Mutating a minibinder against a transglutaminase-like domain

An arginine stands on a helix of the target, right beside a cysteine, offering a positive charge at its tip and a long stem for other side chains to lean on. It belongs to a transglutaminase-like domain-containing protein from the DPANN group, and the binder facing it is a 63-residue minibinder with two helices joined by a loop. Nothing here was tested at the bench: structures and effects on binding alike are a model's predictions.

Target sequence: MNKIVKIFEKVQTIPYKVCKYDENEIDENIKCGDCRHKTYLLKKLYENEGIKVKKTLVVFDWADLPIPKKILDILEKTGTLFPHNILEIKIGNKWIKVDCSWDLKLKNAKFPITENWDGKSDTKQITEKKLKFFSPEEYVSKHKIKLVKEEAHKFASALNEFLDSFRK

Starting binder: NDDEDDFFAALIQLLFNELEDLMYQAAYDGSEDDEDRFDRLAEELKRLAKELARRRKKRRKRQ

In silico complex, binder last:
Amino acid sequence: MNKIVKIFEKVQTIPYKVCKYDENEIDENIKCGDCRHKTYLLKKLYENEGIKVKKTLVVFDWADLPIPKKILDILEKTGTLFPHNILEIKIGNKWIKVDCSWDLKLKNAKFPITENWDGKSDTKQITEKKLKFFSPEEYVSKHKIKLVKEEAHKFASALNEFLDSFRK
Amino acid sequence: NDDEDDFFAALIQLLFNELEDLMYQAAYDGSEDDEDRFDRLAEELKRLAKELARRRKKRRKRQ
């Protein structure tokens, strides 16, 4: 029981940061990670405890988070809809959604941070708005699918700096 | 046919995961031609999503 919560809290403590993803370098000692790193690590740690898990992919809108407009505007052509990893774990006969992305140091940034999780119900999700689940089919059908790497890189740089300003 | 639909759905999830990786890699450093690879994956995903939708529509008409 408490083991599920303690593992969640351990992974949640890792500062959210867009950075290089290499599964071979992901363990409990990583210094930072984005949803990919944190979801992968959480999945591995829960599997070690015999908990059934599955990774699920969704799309969220960066514009639904309290991020300065100046930073969001970097994504002019790319758009603000990004894919996101979440984990589902089986507790008893039901699957619950577990999102460990936002670390507790982002509390003053007004991100939807899970605190005092009960280990039995869905955590808070990546945004406070009802998540518009975009299946891969919906995502590619309803939206212009563009990637402008200069925009994405500048956005991630600015985002990481913005998030770090809350973490002194 | 159900097994084939499950296979298409699994393939779509796999390719969407690769699309996610390209987007976040470009955000990290963009050292590869991620835009062209992203465009090709997005087009393949679109094609597969249309085929799955077509197969599911046919199945409903038979039921």

That arginine is target R36. At the start, it forms a salt bridge with D21 of the binder's first helix and touches binder E20 and Y24. The same helix reaches target P136 near one end and H153 at the other, while the second helix lies along the target's stretch from I145 to K149. Each round mutates the best design so far, called the incumbent, and is judged against it. Mutations always refer to the binder.

Round 1 makes E32V, in the loop between the helices, and is predicted to bind better. The glutamate only grazed target K149, whereas the valine rests against target L147. A small hydrophobic side chain plausibly suits that leucine better than a charged one does. Binder E35 also gains a salt bridge with target K149, although binder F16 and E20 give up some packing. V32 is carried forward.

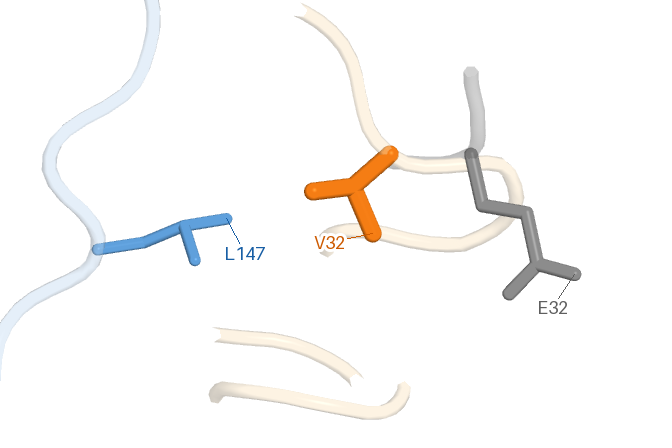
E32V beside target L147, with the old side chain in gray, the new one in orange and the target in blue. Only one of the repeated predictions is pictured each time, with dashes for its possible hydrogen bonds; a bond that most other predictions lack is treated as absent in the text.

Round 2 combines Y28N+D29L+F38Y and is predicted to bind far worse, with no reliable placement on the target. In the incumbent, Y28 lies across target V18, C19 and K20, D29 sits at the fringe near target H153, and F38 covers target I145, K146 and L147. Two well-packed rings are altered at once, so the loss cannot be assigned to any one mutation.

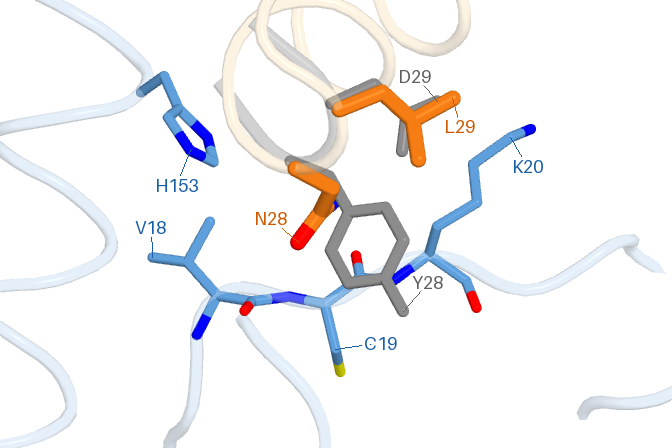
Y28N and D29L, shown with target V18, C19, K20 and H153.

In round 3, Y24F+G30P underperforms in silico. Phenylalanine leans on target R36 as tyrosine did. The loop proline touches target H153 and makes a backbone hydrogen bond to target K149, residues that glycine hardly reached. However, binder Y28 loses its backbone hydrogen bond to target H153, and both contacts gained in round 1 disappear. A stiffer loop may disturb its neighbors, though proline is not tested alone.

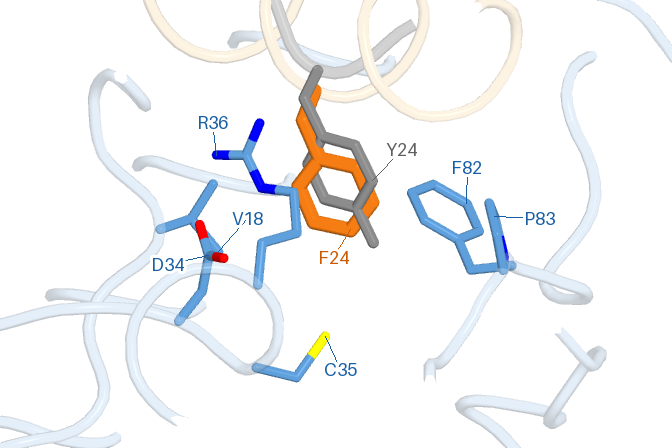
Y24F amid target V18, D34, C35, R36, F82 and P83.

Round 4 brings Q13N+L19I+A27R, all on the first helix, and comes out behind in the prediction. Position 13 stays peripheral and position 19 still touches target I145. Where alanine sat against target A152, arginine reaches target F82 and V148 and hydrogen-bonds to the backbone of target L81. Meanwhile binder Y28 slips off target C19 and K20, and binder I12 off target P136. The new contacts may not repay those losses.

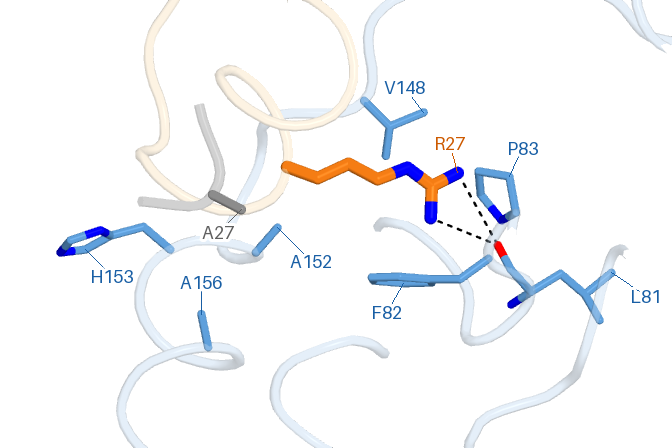
A27R with target L81, F82, P83, V148, A152, H153 and A156.

The round 5 mutations, I12V+E20V+Y24L, are predicted to weaken binding sharply, and the complex cannot be modelled with confidence. Before the change, I12 touches target P136 and E137, E20 hydrogen-bonds to target N85, and Y24 rests on target R36. Valine at 20 cannot make that side-chain bond, and leucine lacks a flat ring to lay against arginine. Either could matter.

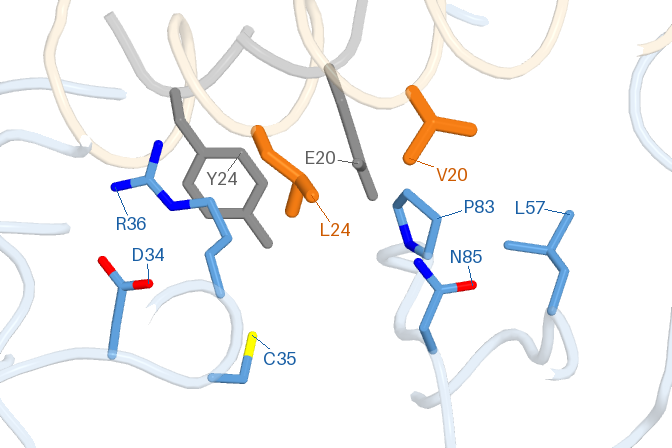
E20V and Y24L near target D34, C35, R36, L57, P83 and N85.

Round 6 changes the second helix with F38D+L52A and falls far behind in the prediction, leaving the binder's position uncertain. Aspartate puts a short, charged group where a ring covered target I145, K146 and L147, a chemically poor match for that largely hydrophobic surface. Alanine also shortens a side chain that touched target E137, so the two effects cannot be separated.

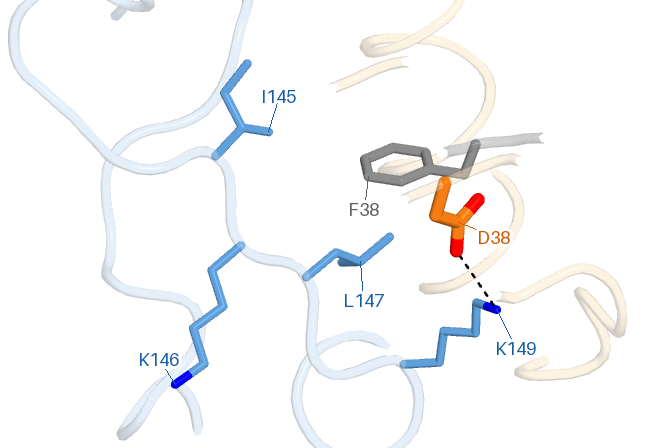
F38D beside target I145, K146, L147 and K149.

Round 7 takes Y24F by itself, and it is predicted to bind worse. The binder shifts, and the ring now meets target L57, P83, H84 and N85 as well as R36. Elsewhere on the first helix, I12 leaves target P136, F16 leaves target L57 and L19 leaves target I145. In this background, a better-nestled ring seems to come at the expense of the rest of the helix.

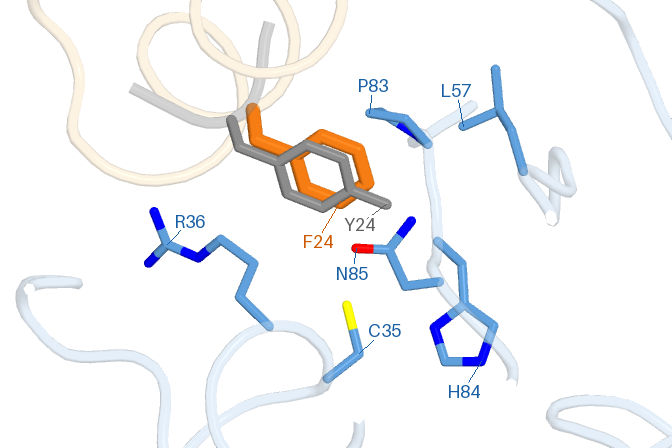
Y24F with target C35, R36, L57, P83, H84 and N85, the old binder laid onto the new pose.

D29T, in round 8, is predicted to be very harmful, and no dependable arrangement of the complex emerges. The aspartate only brushes target H153, so its contacts do not explain the result. Its charge, or its role in ending the first helix, might be involved.

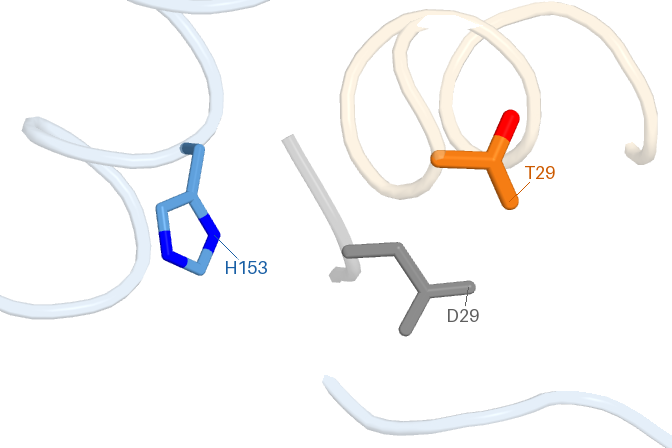
D29T near target H153, with the variant laid onto the earlier design's pose.

Round 9 tries Y28K, which underperforms badly in silico and yields no trustworthy pose. Tyrosine spreads its ring over target V18, C19 and K20, while its backbone hydrogen-bonds to target H153. Lysine removes that broad surface and would bring a positive charge near target K20 and R36. Lost packing and repulsion are both plausible causes.

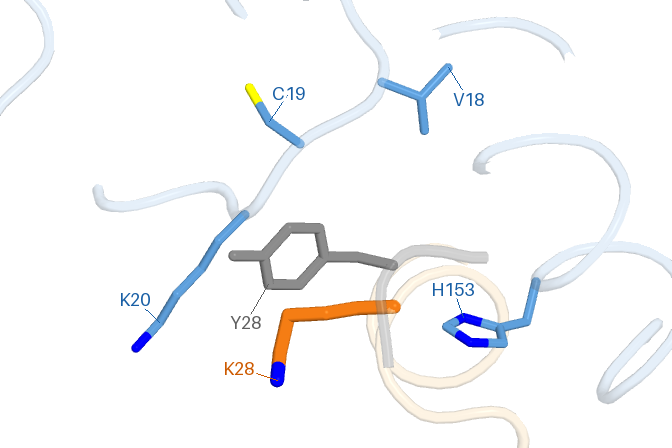
Y28K facing target V18, C19, K20 and H153.

With Q13W+V32S+K46A, round 10 is predicted to bind worse. Tryptophan reaches target K55, T56, L57 and P136, much more than glutamine did. Serine trades the valine's contact with target L147 for one with K149, and position 46 stays at the edge of target V140. Binder Y28 also loses its backbone hydrogen bond to target H153. Giving up the hydrophobic loop residue is a possible cost, consistent with round 1.

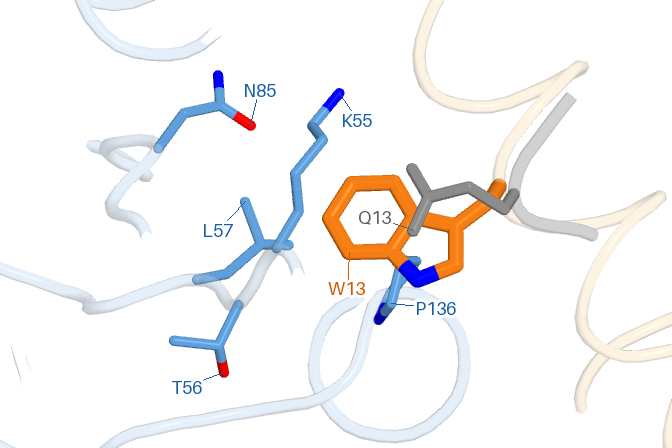
Q13W with target K55, T56, L57, N85 and P136.

Round 11 pairs F16Y+E20Q and outperforms the incumbent in silico. Tyrosine keeps the phenylalanine's contacts with target L57, P136 and Y139, though not V140. Glutamine preserves the hydrogen bond to target N85 and adds packing against target R36, so a negative charge is apparently unnecessary here, even beside an arginine. Binder A26 takes over from V32 in touching target L147. Neither mutation can be credited alone, and both are carried forward.

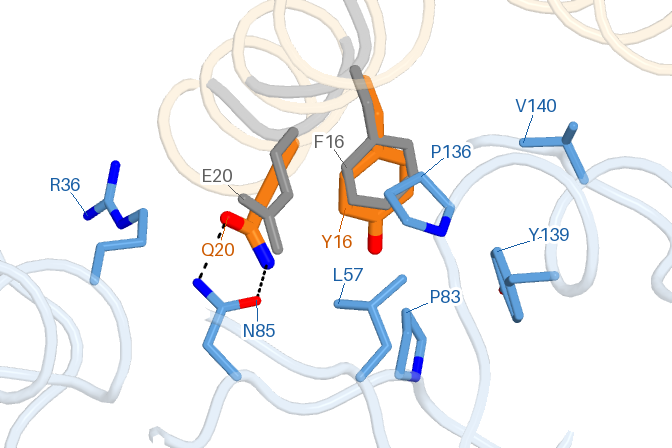
F16Y and E20Q among target R36, L57, P83, N85, P136, Y139 and V140.

In round 12, Y28E is predicted to weaken binding. Glutamate still touches target C19 and K20 and forms a salt bridge with target R36, but it loses target V18. At the same time, binder D21 loses its own salt bridge to that arginine and binder Q20 its packing there. The new ion pair appears to replace an existing one, at the price of the ring.

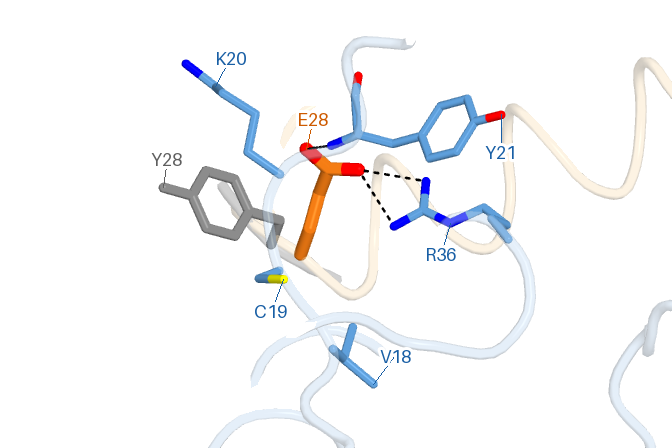
Y28E with target V18, C19, K20, Y21 and R36.

Round 13 makes F38M and comes out behind in the prediction. Methionine holds no lasting contact with the target, where phenylalanine covered target I145, K146 and L147, and binder A26 loses target L147 too. Hydrophobicity alone seems insufficient here, and the ring's rigid shape probably matters.

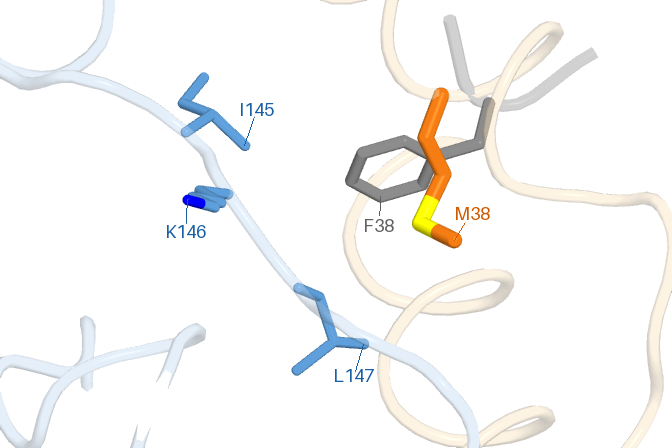
F38M beside target I145, K146 and L147.

Q13W returns alone in round 14 and is predicted to leave binding about the same. Glutamine barely reached target P136, while tryptophan lies against target K55, T56, L57 and P136, and binder N17 gains a hydrogen bond to target K55. The extra contact brings no clear predicted benefit, so Q13 stays. This suggests that the loss in round 10 owed more to V32S or K46A.

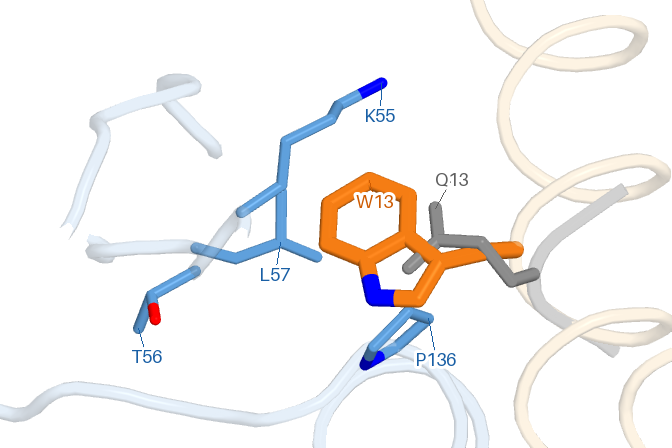
Q13W against target K55, T56, L57 and P136.

Round 15, G30I+F38W, is predicted to bind much worse, and the binder finds no convincing position. Glycine had little contact beyond a brush with target H153, but it allows backbone angles that isoleucine resists. Tryptophan may be too bulky for the place phenylalanine fills along target I145 to L147. Either mutation could be responsible.

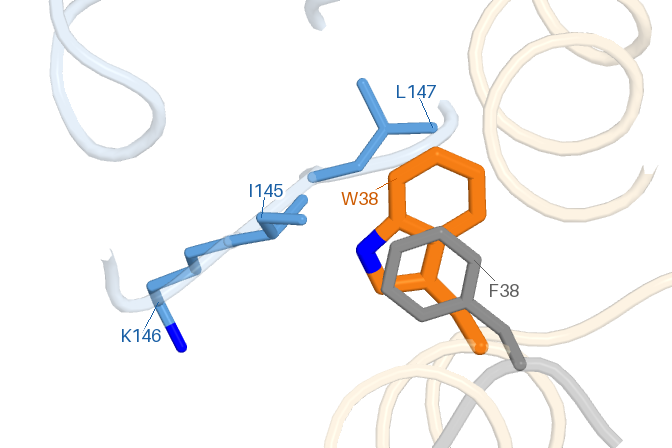
F38W alongside target I145, K146 and L147.

For round 16 the mutation is I12M, and it is predicted to be harmful. Isoleucine touched both target P136 and E137, whereas methionine retains only E137. Binder N17 gains a hydrogen bond to target K55, yet that does not offset the change. A compact, branched side chain may fit this spot better than a long, flexible one.

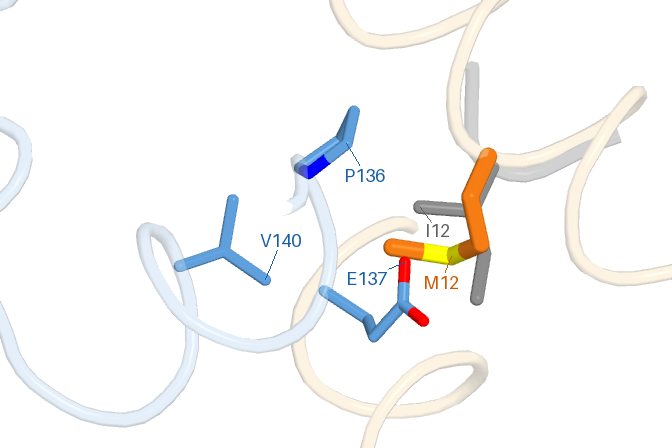
I12M near target P136, E137 and V140.

Round 17 joins I12V+Y24F+L45A and is predicted to strengthen binding. Valine touches target E137 and V140 instead of P136 and E137, alanine largely withdraws from target V140, and phenylalanine keeps the tyrosine's contacts with target D34 and R36. Binder Q13 and N17 gain hydrogen bonds to target E137 and K55 respectively, and binder Y16 moves from target P136 toward I145.

The two smaller side chains may let the helices settle differently around target V140, but no mutation is isolated in this background. Y24F underperformed in silico on its own earlier, and I12V was part of the unfavorable round 5, so context evidently matters. All three are carried forward.

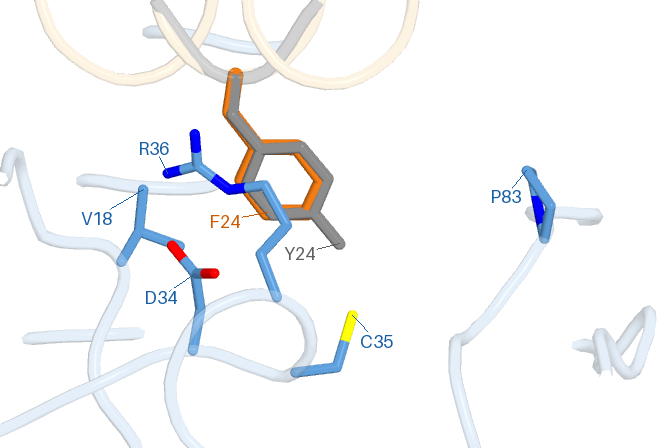
Y24F with target V18, D34, C35, R36 and P83.

In round 18, Y28E+A42L comes out far behind in the prediction. Leucine reaches target I145, which alanine did not steadily touch. Glutamate, however, loses the tyrosine's packing on target V18, C19 and K20 and the backbone hydrogen bond to target H153. Binder Q13 also loses its bond to target E137. Removing the ring fits the earlier results at 28, although A42L may add to the loss.

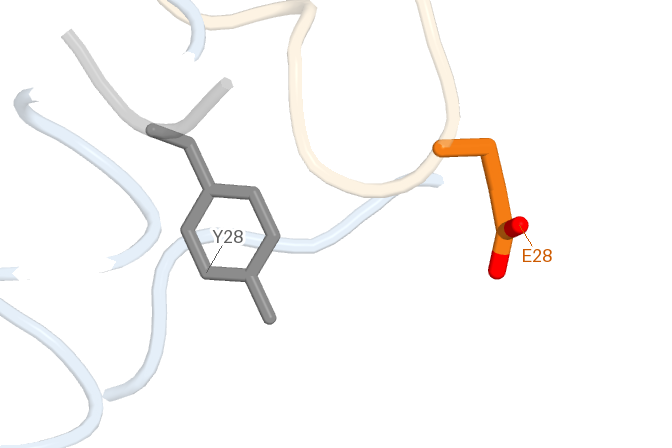
Y28E with the old binder laid onto the new pose, and no target residue close enough to be drawn.

Round 19 introduces G30P+A49S+R56L and is predicted to bind far worse. Proline again contacts target K149 and H153. Serine touches target E137 in place of the alanine's partners, target V140 and S141, and leucine gives up the arginine's salt bridge with target E137. Binder Y16 gains hydrogen bonds to the target backbone but loses target Y139. The broken salt bridge is a reasonable suspect, as are the other two mutations.

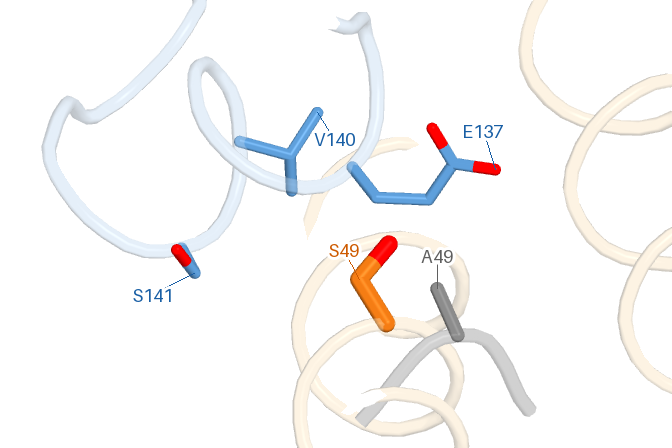
A49S beside target E137, V140 and S141.

The best design overall is the one from round 17, carrying I12V+F16Y+E20Q+Y24F+E32V+L45A. It is predicted to bind far better than the starting design, and its interface is modelled with confidence.

Final binder: NDDEDDFFAALVQLLYNELQDLMFQAAYDGSVDDEDRFDRLAEEAKRLAKELARRRKKRRKRQ

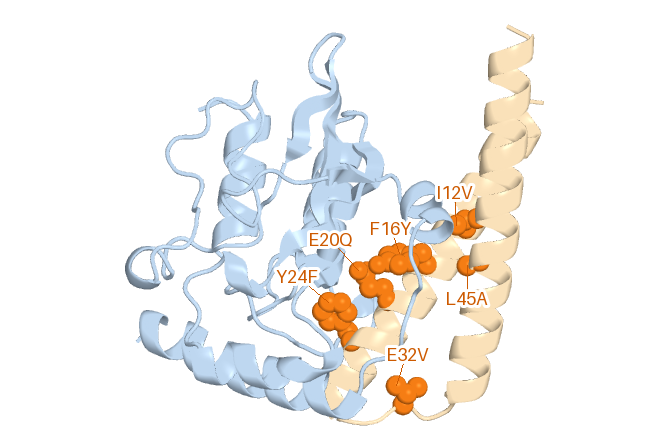
The whole final complex, with the target in pale blue, the binder in pale orange and the side chains that differ from the start as orange spheres.

The predictions favor a binder that lays aromatic rings on several separate patches of this target. The clearest cases are tyrosine at 28, over target V18, C19 and K20, and phenylalanine at 38, along target I145 to L147. Every variant that replaces either is predicted to bind worse. The best design also has a ring at 16, against target L57, Y139, V140 and I145, and one at 24, against target D34 and R36, where the choice between tyrosine and phenylalanine depends on the other mutations.

Around the rings, the predictions favor a small hydrophobic residue at 32 near target L147, and compact side chains at 12, 45 and 49 near target V140. The favored polar arrangement has glutamine at 20 hydrogen-bonding to target N85, with binder Q13 and N17 bonding to target E137 and K55. Salt bridges join binder D21 to target R36, binder D29 to target K20, binder E35 to target K149 and binder R56 to target E137, though most are never tested individually.

The predictions argue against a charge at 28, methionine at 12 or 38, and replacing the aspartate at 29. They also suggest keeping glycine at 30 and alanine at 27, on the weaker evidence of combined mutations. Added bulk, as with tryptophan at 13, is not expected to help merely because it touches more of the target.